The target was the putative phosphatase YieH from Flavobacteriaceae, in a sequence that may represent a single domain of the protein. Its site comprised a helical surface and the loops bordering it.

Target sequence: MKQYKCVIFDCDGVLVDSEPVSIQVLVDIANEYGANIDLAYGMEHFKGSFFDACKRMISELAQKELPDSLESEYRQRSLKLLKKI

Starting antibody Fv: VH: DVQLQESGPSLVKPSQTLSLTCSVTGDIKKLPVASWIRKFPGNRLEYMGYVNYGGNTIYNPSLKSRISITRDTSKNQYYLDLNSVTTEDTATYYCANQLKGYWGQGTLVTVSA VL: DIVLTQSPATLSVTPGNSVSLSCRASQSVEKQLHWYQQKSHESPRLLIKFASKSMSGIPSRFSGSGSGTDFTLSINSVETEDFGMYFCQQVDDQPQTFGGGTKLEIK

A model of the two together, with the target as the first chain:
């Protein structure tokens, strides 16, 4: 058994970034997979949500299977944007 | 669970607009995507298009100038309008969320003078 | 448009025997392919999503395999309730398209 339960110190399943720029990153990734949404949709449905919930929503919107690497791609693109600011 | 139900006329005259409604009920009343698919006589299925919860659409290019798919999120209803129908549009029409495997029972629409 | 070619068009089988249904795409759809069963006067029933992922409640005798252009739906020990039409659908590229179907009938 290799899974550990999430503990208070280490759990981060919340999509907490409320800035439009960061939500736009997730919207852009979603649209690359065919979700066909806009920033207004992302602000209403992704803001403050767990990333796993957002991934399920994007899969349903795109009607496609999404890769396991989706979260790391989102975090990588978001980090690059924040460093430029 | 979740149920989809198509409703609308079963007979439409050529050149008229075919208008159908998909009503969603059950445990999940919000569909992120609602698709329209039709089955012609002879078992040929055609994907017509979809609308997502945000109101954005994708249409089959074969139907592009004739099709409109819309929704009313407060009623949890989705609509298909197909303009300028001909006898070639005679089919059983389904609304669906394909990834979740939810399909309506289908409604046969006959286009005949 | 991506053409999906299903073969055979009709497959006659004695209950208890196993069968395989083929779906071939005109270009790679990776694993973005679904399998449906449709019995007379019923709506399509999603069996397998994304080539190999069985939907909840689908009997274990149904399984899907393949990737790219060649896909197979396998039915081990066919039962009488399995007779009907089977369709594949690609969802990789727009417009989404369906295969022409395979009719599974009692021998």
């Amino acid at each position: 058994m290799k899974q550990y339960k999430c503990v208070i110190f280490d759990c981060d399943g919340v999509l907490v970034d409320s800035e439009p720029v960061s939500i736009q990153v997730l919207v852009d990734i979603a649209n690359e997979y065919g979700a066909n949404i806009d920033l207004a949709y992302g602000m209403e449905h992704f803001k403050g949500s767990f990333f796993d919930a957002c991934k399920r929503m994007i899969s349903e919107l795109a009607q496609k299977e999404l890769p396991d690497s989706l979260e790391s791609e989102y975090r990588q693109r978001s980090l690059k944007l924040l460093k430029k600011i | 669970d979740v149920q989809l139900q198509e409703s609308g006329p079963s007979l439409v005259k050529p050149s008229q607009t075919l208008s159908l409604t998909c009503s969603v009920t059950g445990d999940i009343k919000k569909l992120p995507v609602a698709s329209w698919i039709r089955k012609f006589p002879g078992n040929r299925l055609e994907y017509m298009g979809y609308v997502n919860y945000g109101g954005n659409t994708i249409y089959n290019p074969s139907l592009k100038s004739r099709i409109s798919i819309t929704r009313d999120t407060s009623k949890n209803q989705y609509y298909l309008d197909l303009n300028s129908v001909t006898t070639e549009d005679t089919a059983t029409y389904y609304c669906a969320n394909q990834l979740k495997g939810y399909w309506g029972q289908g409604t046969l629409v006959t286009v005949s003078a | 448009d991506i053409v999906l070619t299903q073969s055979p068009a009709t497959l006659s089988v004695t209950p208890g025997n196993s069968v395989s249904l083929s779906c071939r795409a005109s270009q790679s759809v990776e694993k973005q392919l679904h399998w449906y069963q449709q019995k007379s006067h019923e709506s399509p029933r999603l069996l397998i999503k994304f080539a190999s992922k069985s939907m909840s409640g689908i009997p274990s005798r149904f399984s899907g395999s393949g990737s790219g252009t060649d896909f197979t739906l396998s039915i081990n020990s066919v039962e009488t309730e399995d007779f009907g039409m089977y369709f594949c659908q690609q969802v990789d590229d727009q417009p989404q398209t369906f295969g022409g179907g395979t009719k599974l009938e009692i021998k």

Tyr41, His45, Met57, Glu60 and Leu61 formed the helical part of the site, with loops from Gly34 to Ile37 and from Gln63 to Glu65. Antibody residues are marked H: (heavy) or L: (light) and numbered sequentially along each chain; target residues have no prefix. All structures and binding effects were model predictions, and experiments might show otherwise. Each variant was compared with the parent, the best design up to that point.

The first swap was L:Phe50 to His in CDR-L2, where the phenyl ring lay against Lys64 and Glu65. It was predicted to weaken binding. No reliable complex emerged, so any explanation was tentative, but a smaller, more polar ring may have covered the aliphatic parts of these side chains less well.

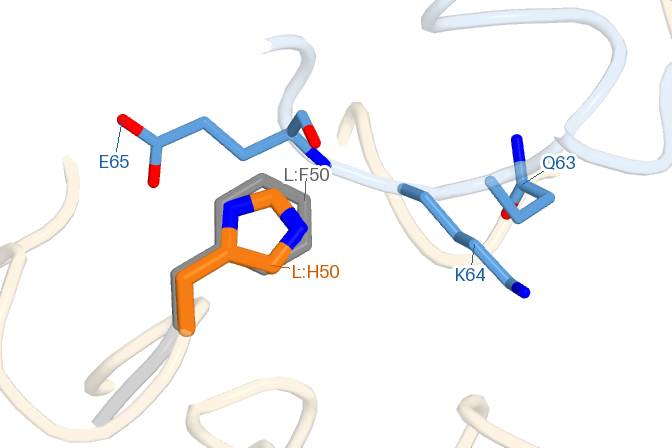
L:Phe50 to His near Gln63, Lys64 and Glu65, with the old side chain in gray, the new one in orange and target residues in blue. Here and below, any dashes link polar atoms that lie close in one sampled model; the discussion ignores those that don't recur across predictions.

In CDR-L1, L:Gln32 rested against Lys64 and hydrogen-bonded to the backbone of Glu65. Changing L:Gln32 to Lys was expected to hurt. The binding arrangement became uncertain, perhaps because a neutral amide had given way to a positive charge beside Lys64.

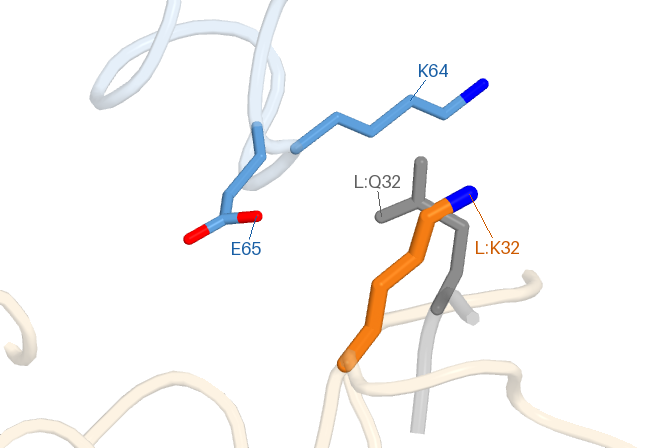
L:Gln32 to Lys, shown with Lys64 and Glu65.

The swap of H:Val33 to Lys altered a CDR-H1 residue in contact with Leu61. Weaker binding was predicted, and the antibody could not be placed with confidence. A long, charged side chain was probably a poor partner for leucine.

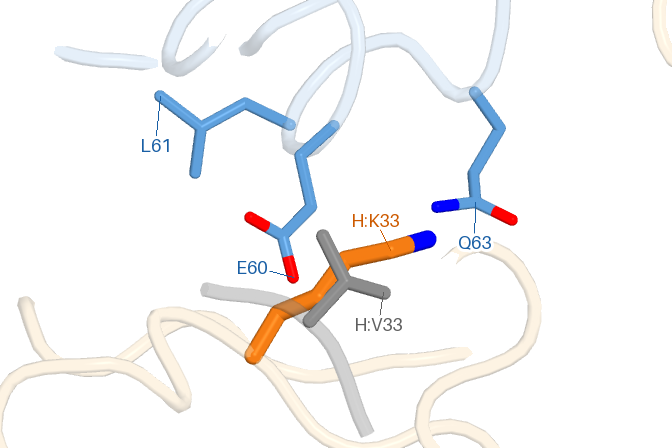
H:Val33 to Lys beside Glu60, Leu61 and Gln63.

L:Val91 to Arg, in CDR-L3, replaced a residue that only grazed Gln63 and Lys64. This variant was expected to hurt binding, and its geometry remained unresolved. Arginine may have been too bulky here, or repelled by Lys64.

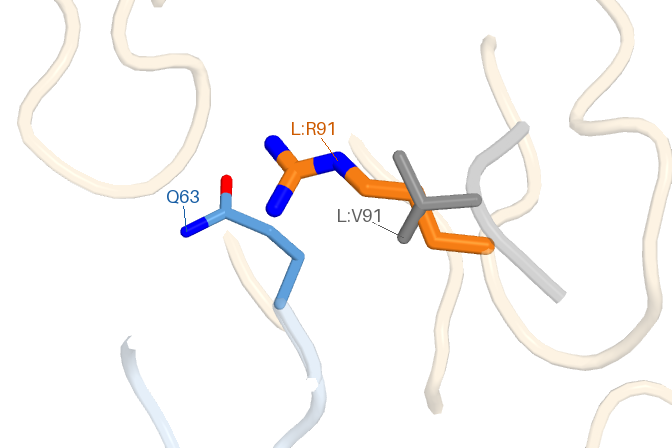
L:Val91 to Arg, drawn with Gln63.

H:Pro32 to Phe changed a CDR-H1 residue that sat against Glu60 and Leu61. The swap was predicted to strengthen binding and was carried into the parent. The new ring made only glancing contact with those residues, however, and H:Leu99 lost its packing against Gln63. The contacts therefore did not explain the gain, although removing proline might have let the loop settle differently.

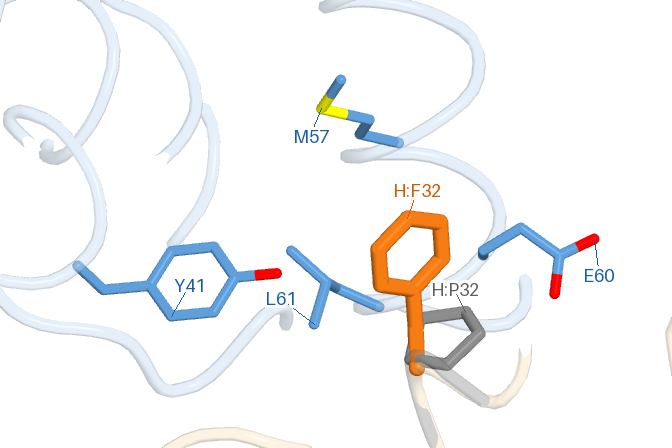
H:Pro32 to Phe among Tyr41, Met57, Glu60 and Leu61.

The backbone of L:Asp92, in CDR-L3, formed a hydrogen bond with Lys64. For L:Asp92 to Tyr, predicted binding was essentially unchanged, and the parent was retained. The bond survived, as a main-chain interaction can when the side chain changes, while H:Val33 lost a contact it had by then made with Gln63.

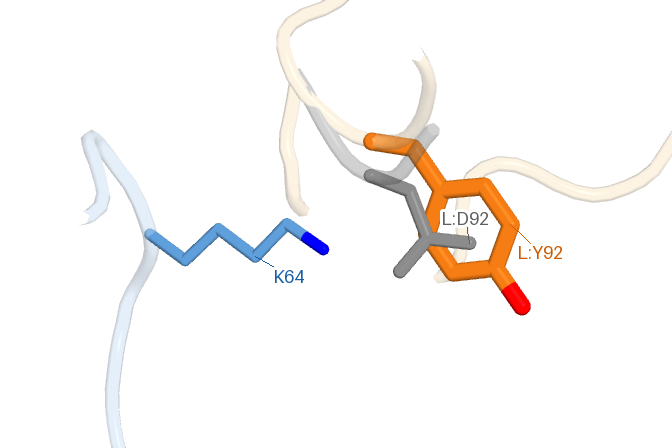
L:Asp92 to Tyr next to Lys64.

H:Tyr50 to Trp, in CDR-H2, replaced a hydrogen-bond partner of the Gly34 backbone. It was expected neither to help nor to hurt and was not adopted. Tryptophan lost the bond and merely brushed Gly34, Leu61 and Gln63, suggesting that the tyrosine hydroxyl was dispensable in this setting.

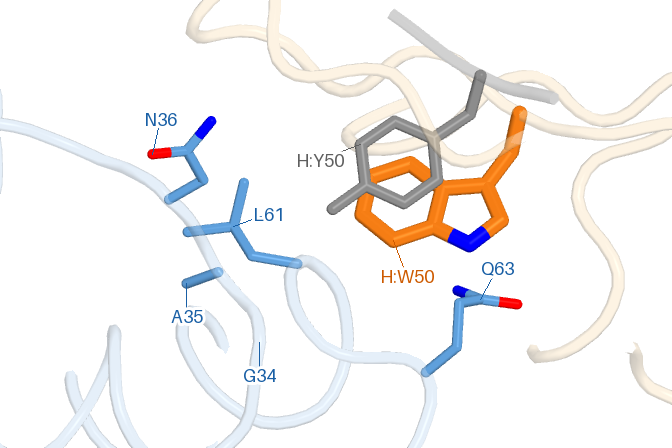
H:Tyr50 to Trp with Gly34, Ala35, Asn36, Leu61 and Gln63.

The ring lying against Lys64 and Glu65 was exchanged again in L:Phe50 to Arg. A large weakening of binding was predicted, with no trustworthy placement of the antibody. Arginine could in principle have paired with Glu65, but L:Lys53 already did so, and Lys64 was close by. Together with the histidine result, this suggested a preference for a nonpolar surface.

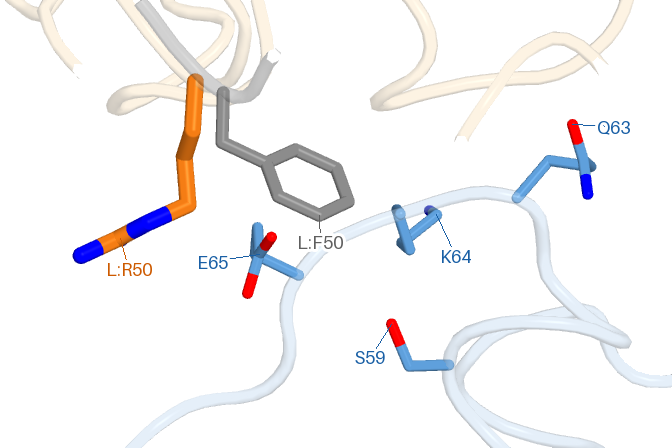
L:Phe50 to Arg near Ser59, Gln63, Lys64 and Glu65.

H:Val33, which in this parent touched both Leu61 and Gln63, was the site of H:Val33 to His. The swap was expected to hurt, and the modelled complex was unreliable. Like lysine, histidine was larger and more polar than valine, so the position probably suited a compact hydrophobic residue.

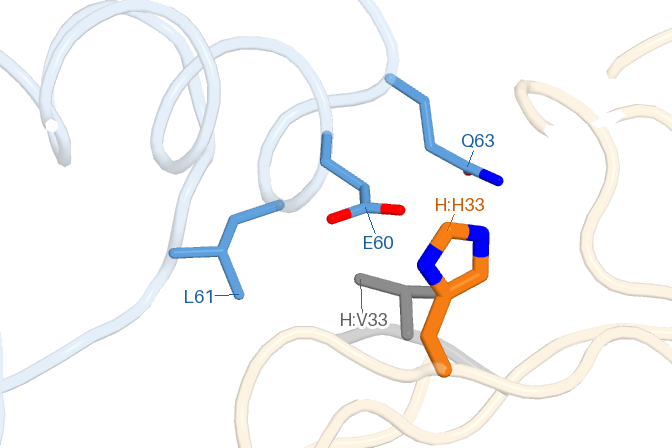
H:Val33 to His, shown with Glu60, Leu61 and Gln63.

In CDR-H3, H:Leu99 to Ile altered a side chain resting on Glu60. Little difference in binding was predicted, and the parent stood. Isoleucine kept that contact, added packing against Gln63 and hydrogen-bonded to it through the backbone. Backbone bonds also appeared from H:Gln98 to Gln63 and from H:Lys30 to Tyr41, while H:Tyr53 came away from Tyr41. These changes may have offset one another; added contacts did not in themselves make a better design.

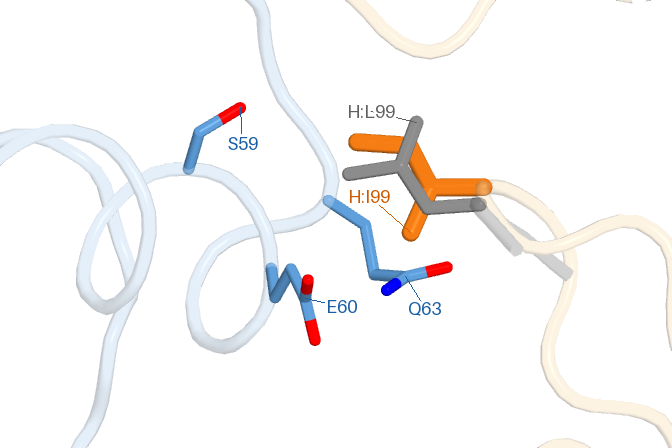
H:Leu99 to Ile beside Ser59, Glu60 and Gln63.

H:Tyr53 to Asp removed a CDR-H2 ring that lay against Tyr41 and His45. This swap was predicted to strengthen binding greatly, and the variant became the parent. Aspartate remained against Tyr41 and also hydrogen-bonded to it, while H:Leu99 regained its packing and backbone bond with Gln63. A short carboxylate, well suited to accepting a bond from a tyrosine hydroxyl, probably let the antibody seat more closely.

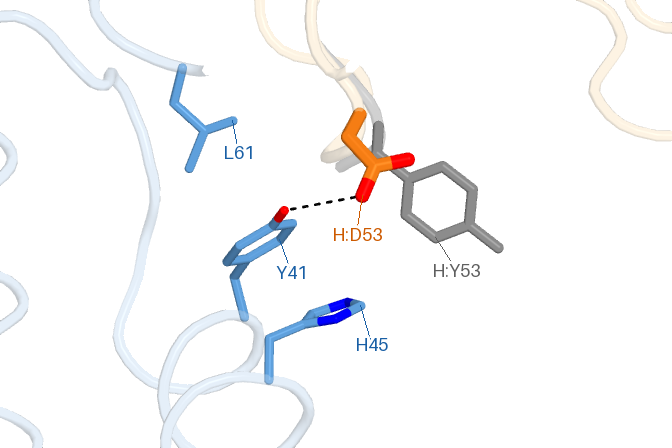
H:Tyr53 to Asp with Tyr41, His45 and Leu61.

H:Lys30, in CDR-H1, hydrogen-bonded to His45 in the new parent. With H:Lys30 to Thr, binding was expected to stay about the same, so lysine remained. Threonine gave up the bond and only skimmed Glu60, implying that the link to His45 contributed little.

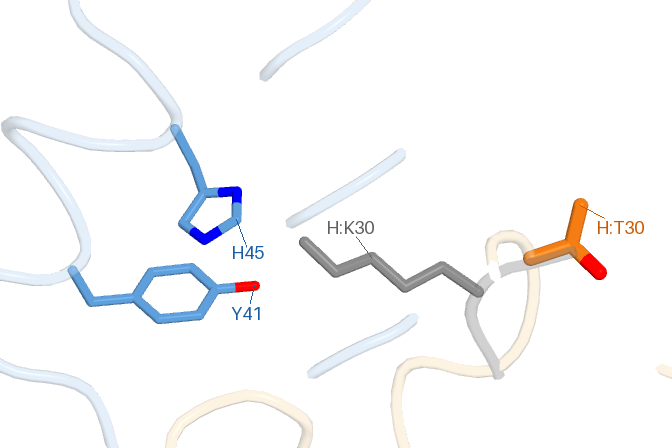
H:Lys30 to Thr near Tyr41 and His45.

The neighbouring swap, H:Leu31 to Tyr, enlarged a residue that had only marginal contact with Glu60. It was expected to hurt severely. Tyrosine settled against Met57 and Leu61, but H:Phe32, which in the parent had come to lie on Met57, Glu60 and Leu61, lost those contacts. The two rings apparently competed for one patch, and tyrosine seemed the poorer occupant.

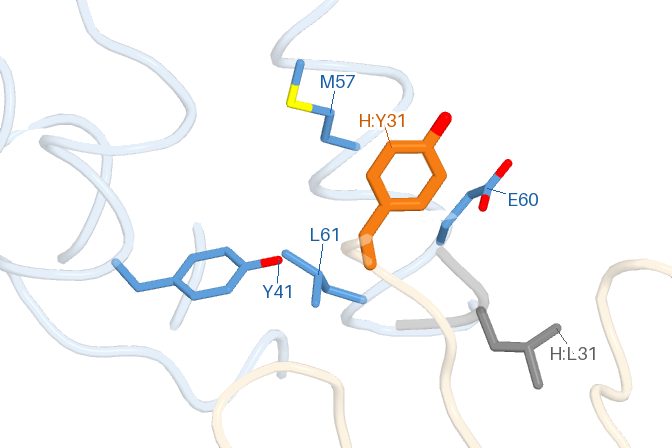
H:Leu31 to Tyr with Tyr41, Met57, Glu60 and Leu61, the old binder superimposed on the new pose.

H:Gly54 to Met introduced a side chain at a CDR-H2 position that scarcely reached Tyr41. No appreciable change in binding was predicted, and the swap was not kept. Methionine lay across Ile37, Asp38 and Tyr41, but H:Asn52 lost contact with Leu61 and H:Leu99 its packing against Gln63. The gain in one place was plausibly cancelled by these losses.

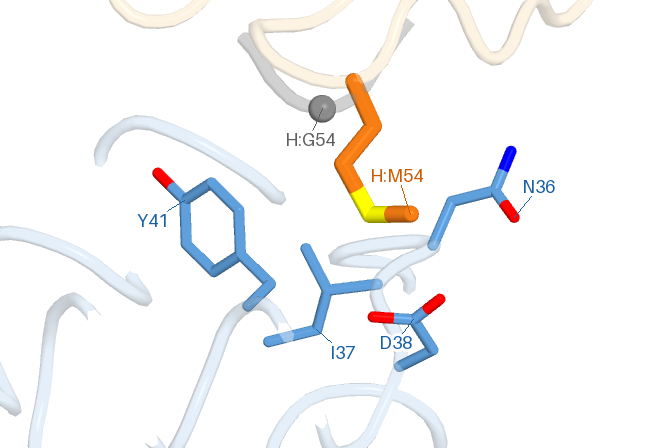
H:Gly54 to Met among Asn36, Ile37, Asp38 and Tyr41.

H:Leu99 to Pro replaced a residue that now touched Glu60 and Gln63 and bonded to the latter through its backbone. The swap was expected to help and entered the parent. Proline retained only the packing against Gln63, so the contacts alone did not account for the improvement. Its ring may have held CDR-H3 in a favorable shape, which neither leucine nor isoleucine would enforce.

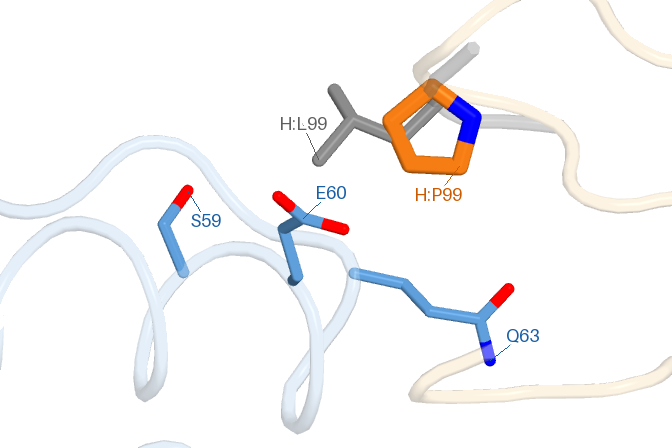
H:Leu99 to Pro beside Ser59, Glu60 and Gln63.

H:Asp53 to Tyr restored the starting residue in place of the aspartate that touched and hydrogen-bonded to Tyr41. Binding was predicted to weaken sharply, and aspartate was retained. Tyrosine found no stable contact with the target; H:Tyr50 switched its hydrogen bond from Asn36 to the Gly34 backbone, and L:Gln32 gained contact with Glu65. The reversal supported the inference that a short acceptor suited Tyr41 better than a bulky ring.

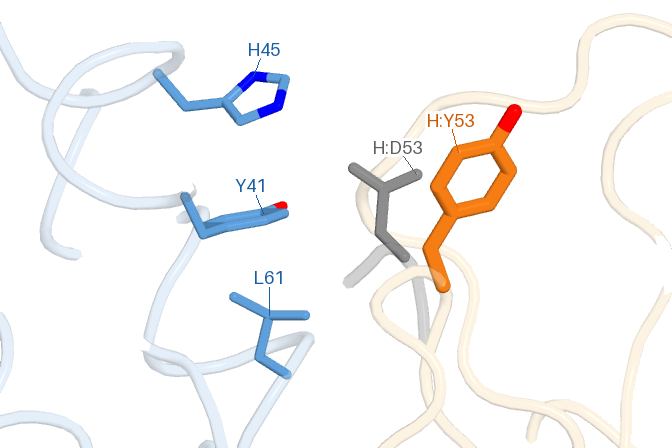
H:Asp53 to Tyr, drawn with Tyr41, His45 and Leu61.

The best design overall combined H:Pro32 to Phe, H:Tyr53 to Asp and H:Leu99 to Pro with an unchanged light chain. It was predicted to bind far more strongly than the starting antibody, and its interface was modelled with confidence.

Final antibody Fv: VH: DVQLQESGPSLVKPSQTLSLTCSVTGDIKKLFVASWIRKFPGNRLEYMGYVNDGGNTIYNPSLKSRISITRDTSKNQYYLDLNSVTTEDTATYYCANQPKGYWGQGTLVTVSA VL: DIVLTQSPATLSVTPGNSVSLSCRASQSVEKQLHWYQQKSHESPRLLIKFASKSMSGIPSRFSGSGSGTDFTLSINSVETEDFGMYFCQQVDDQPQTFGGGTKLEIK

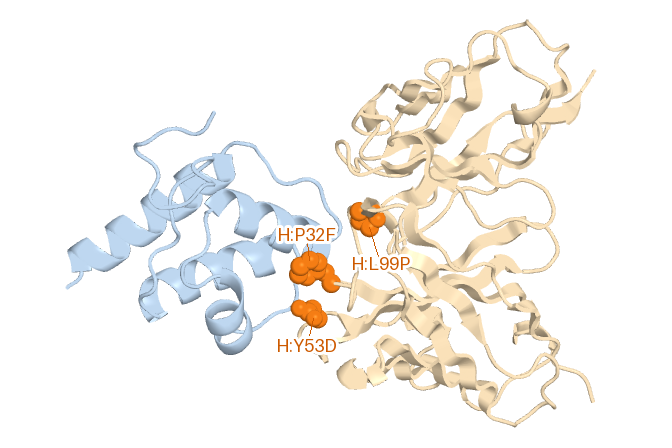
The final complex, with the target in pale blue, the binder in pale orange and side chains that differ from the start as orange spheres.

Taken together, the predictions favored a short hydrogen-bond acceptor facing Tyr41 (H:Asp53), an aromatic ring over Met57, Glu60 and Leu61 (H:Phe32), a small hydrophobic neighbour against Leu61 (H:Val33), and proline against Gln63 (H:Pro99). Along Lys64 and Glu65 they favored a nonpolar ring (L:Phe50) and a neutral amide (L:Gln32). The modelled interface also included hydrogen bonds from H:Asn52, H:Asn56 and H:Thr57 to the loop around Asn36, and salt bridges from H:Lys100 to Glu60 and L:Lys53 to Glu65, though no swap tested these. H:Lys30, H:Tyr50, H:Gly54 and L:Asp92 each tolerated the replacement tried. The predictions argued against new positive charge near Lys64, larger polar residues in place of H:Val33, a tyrosine in place of H:Asp53, and a second ring crowding H:Phe32.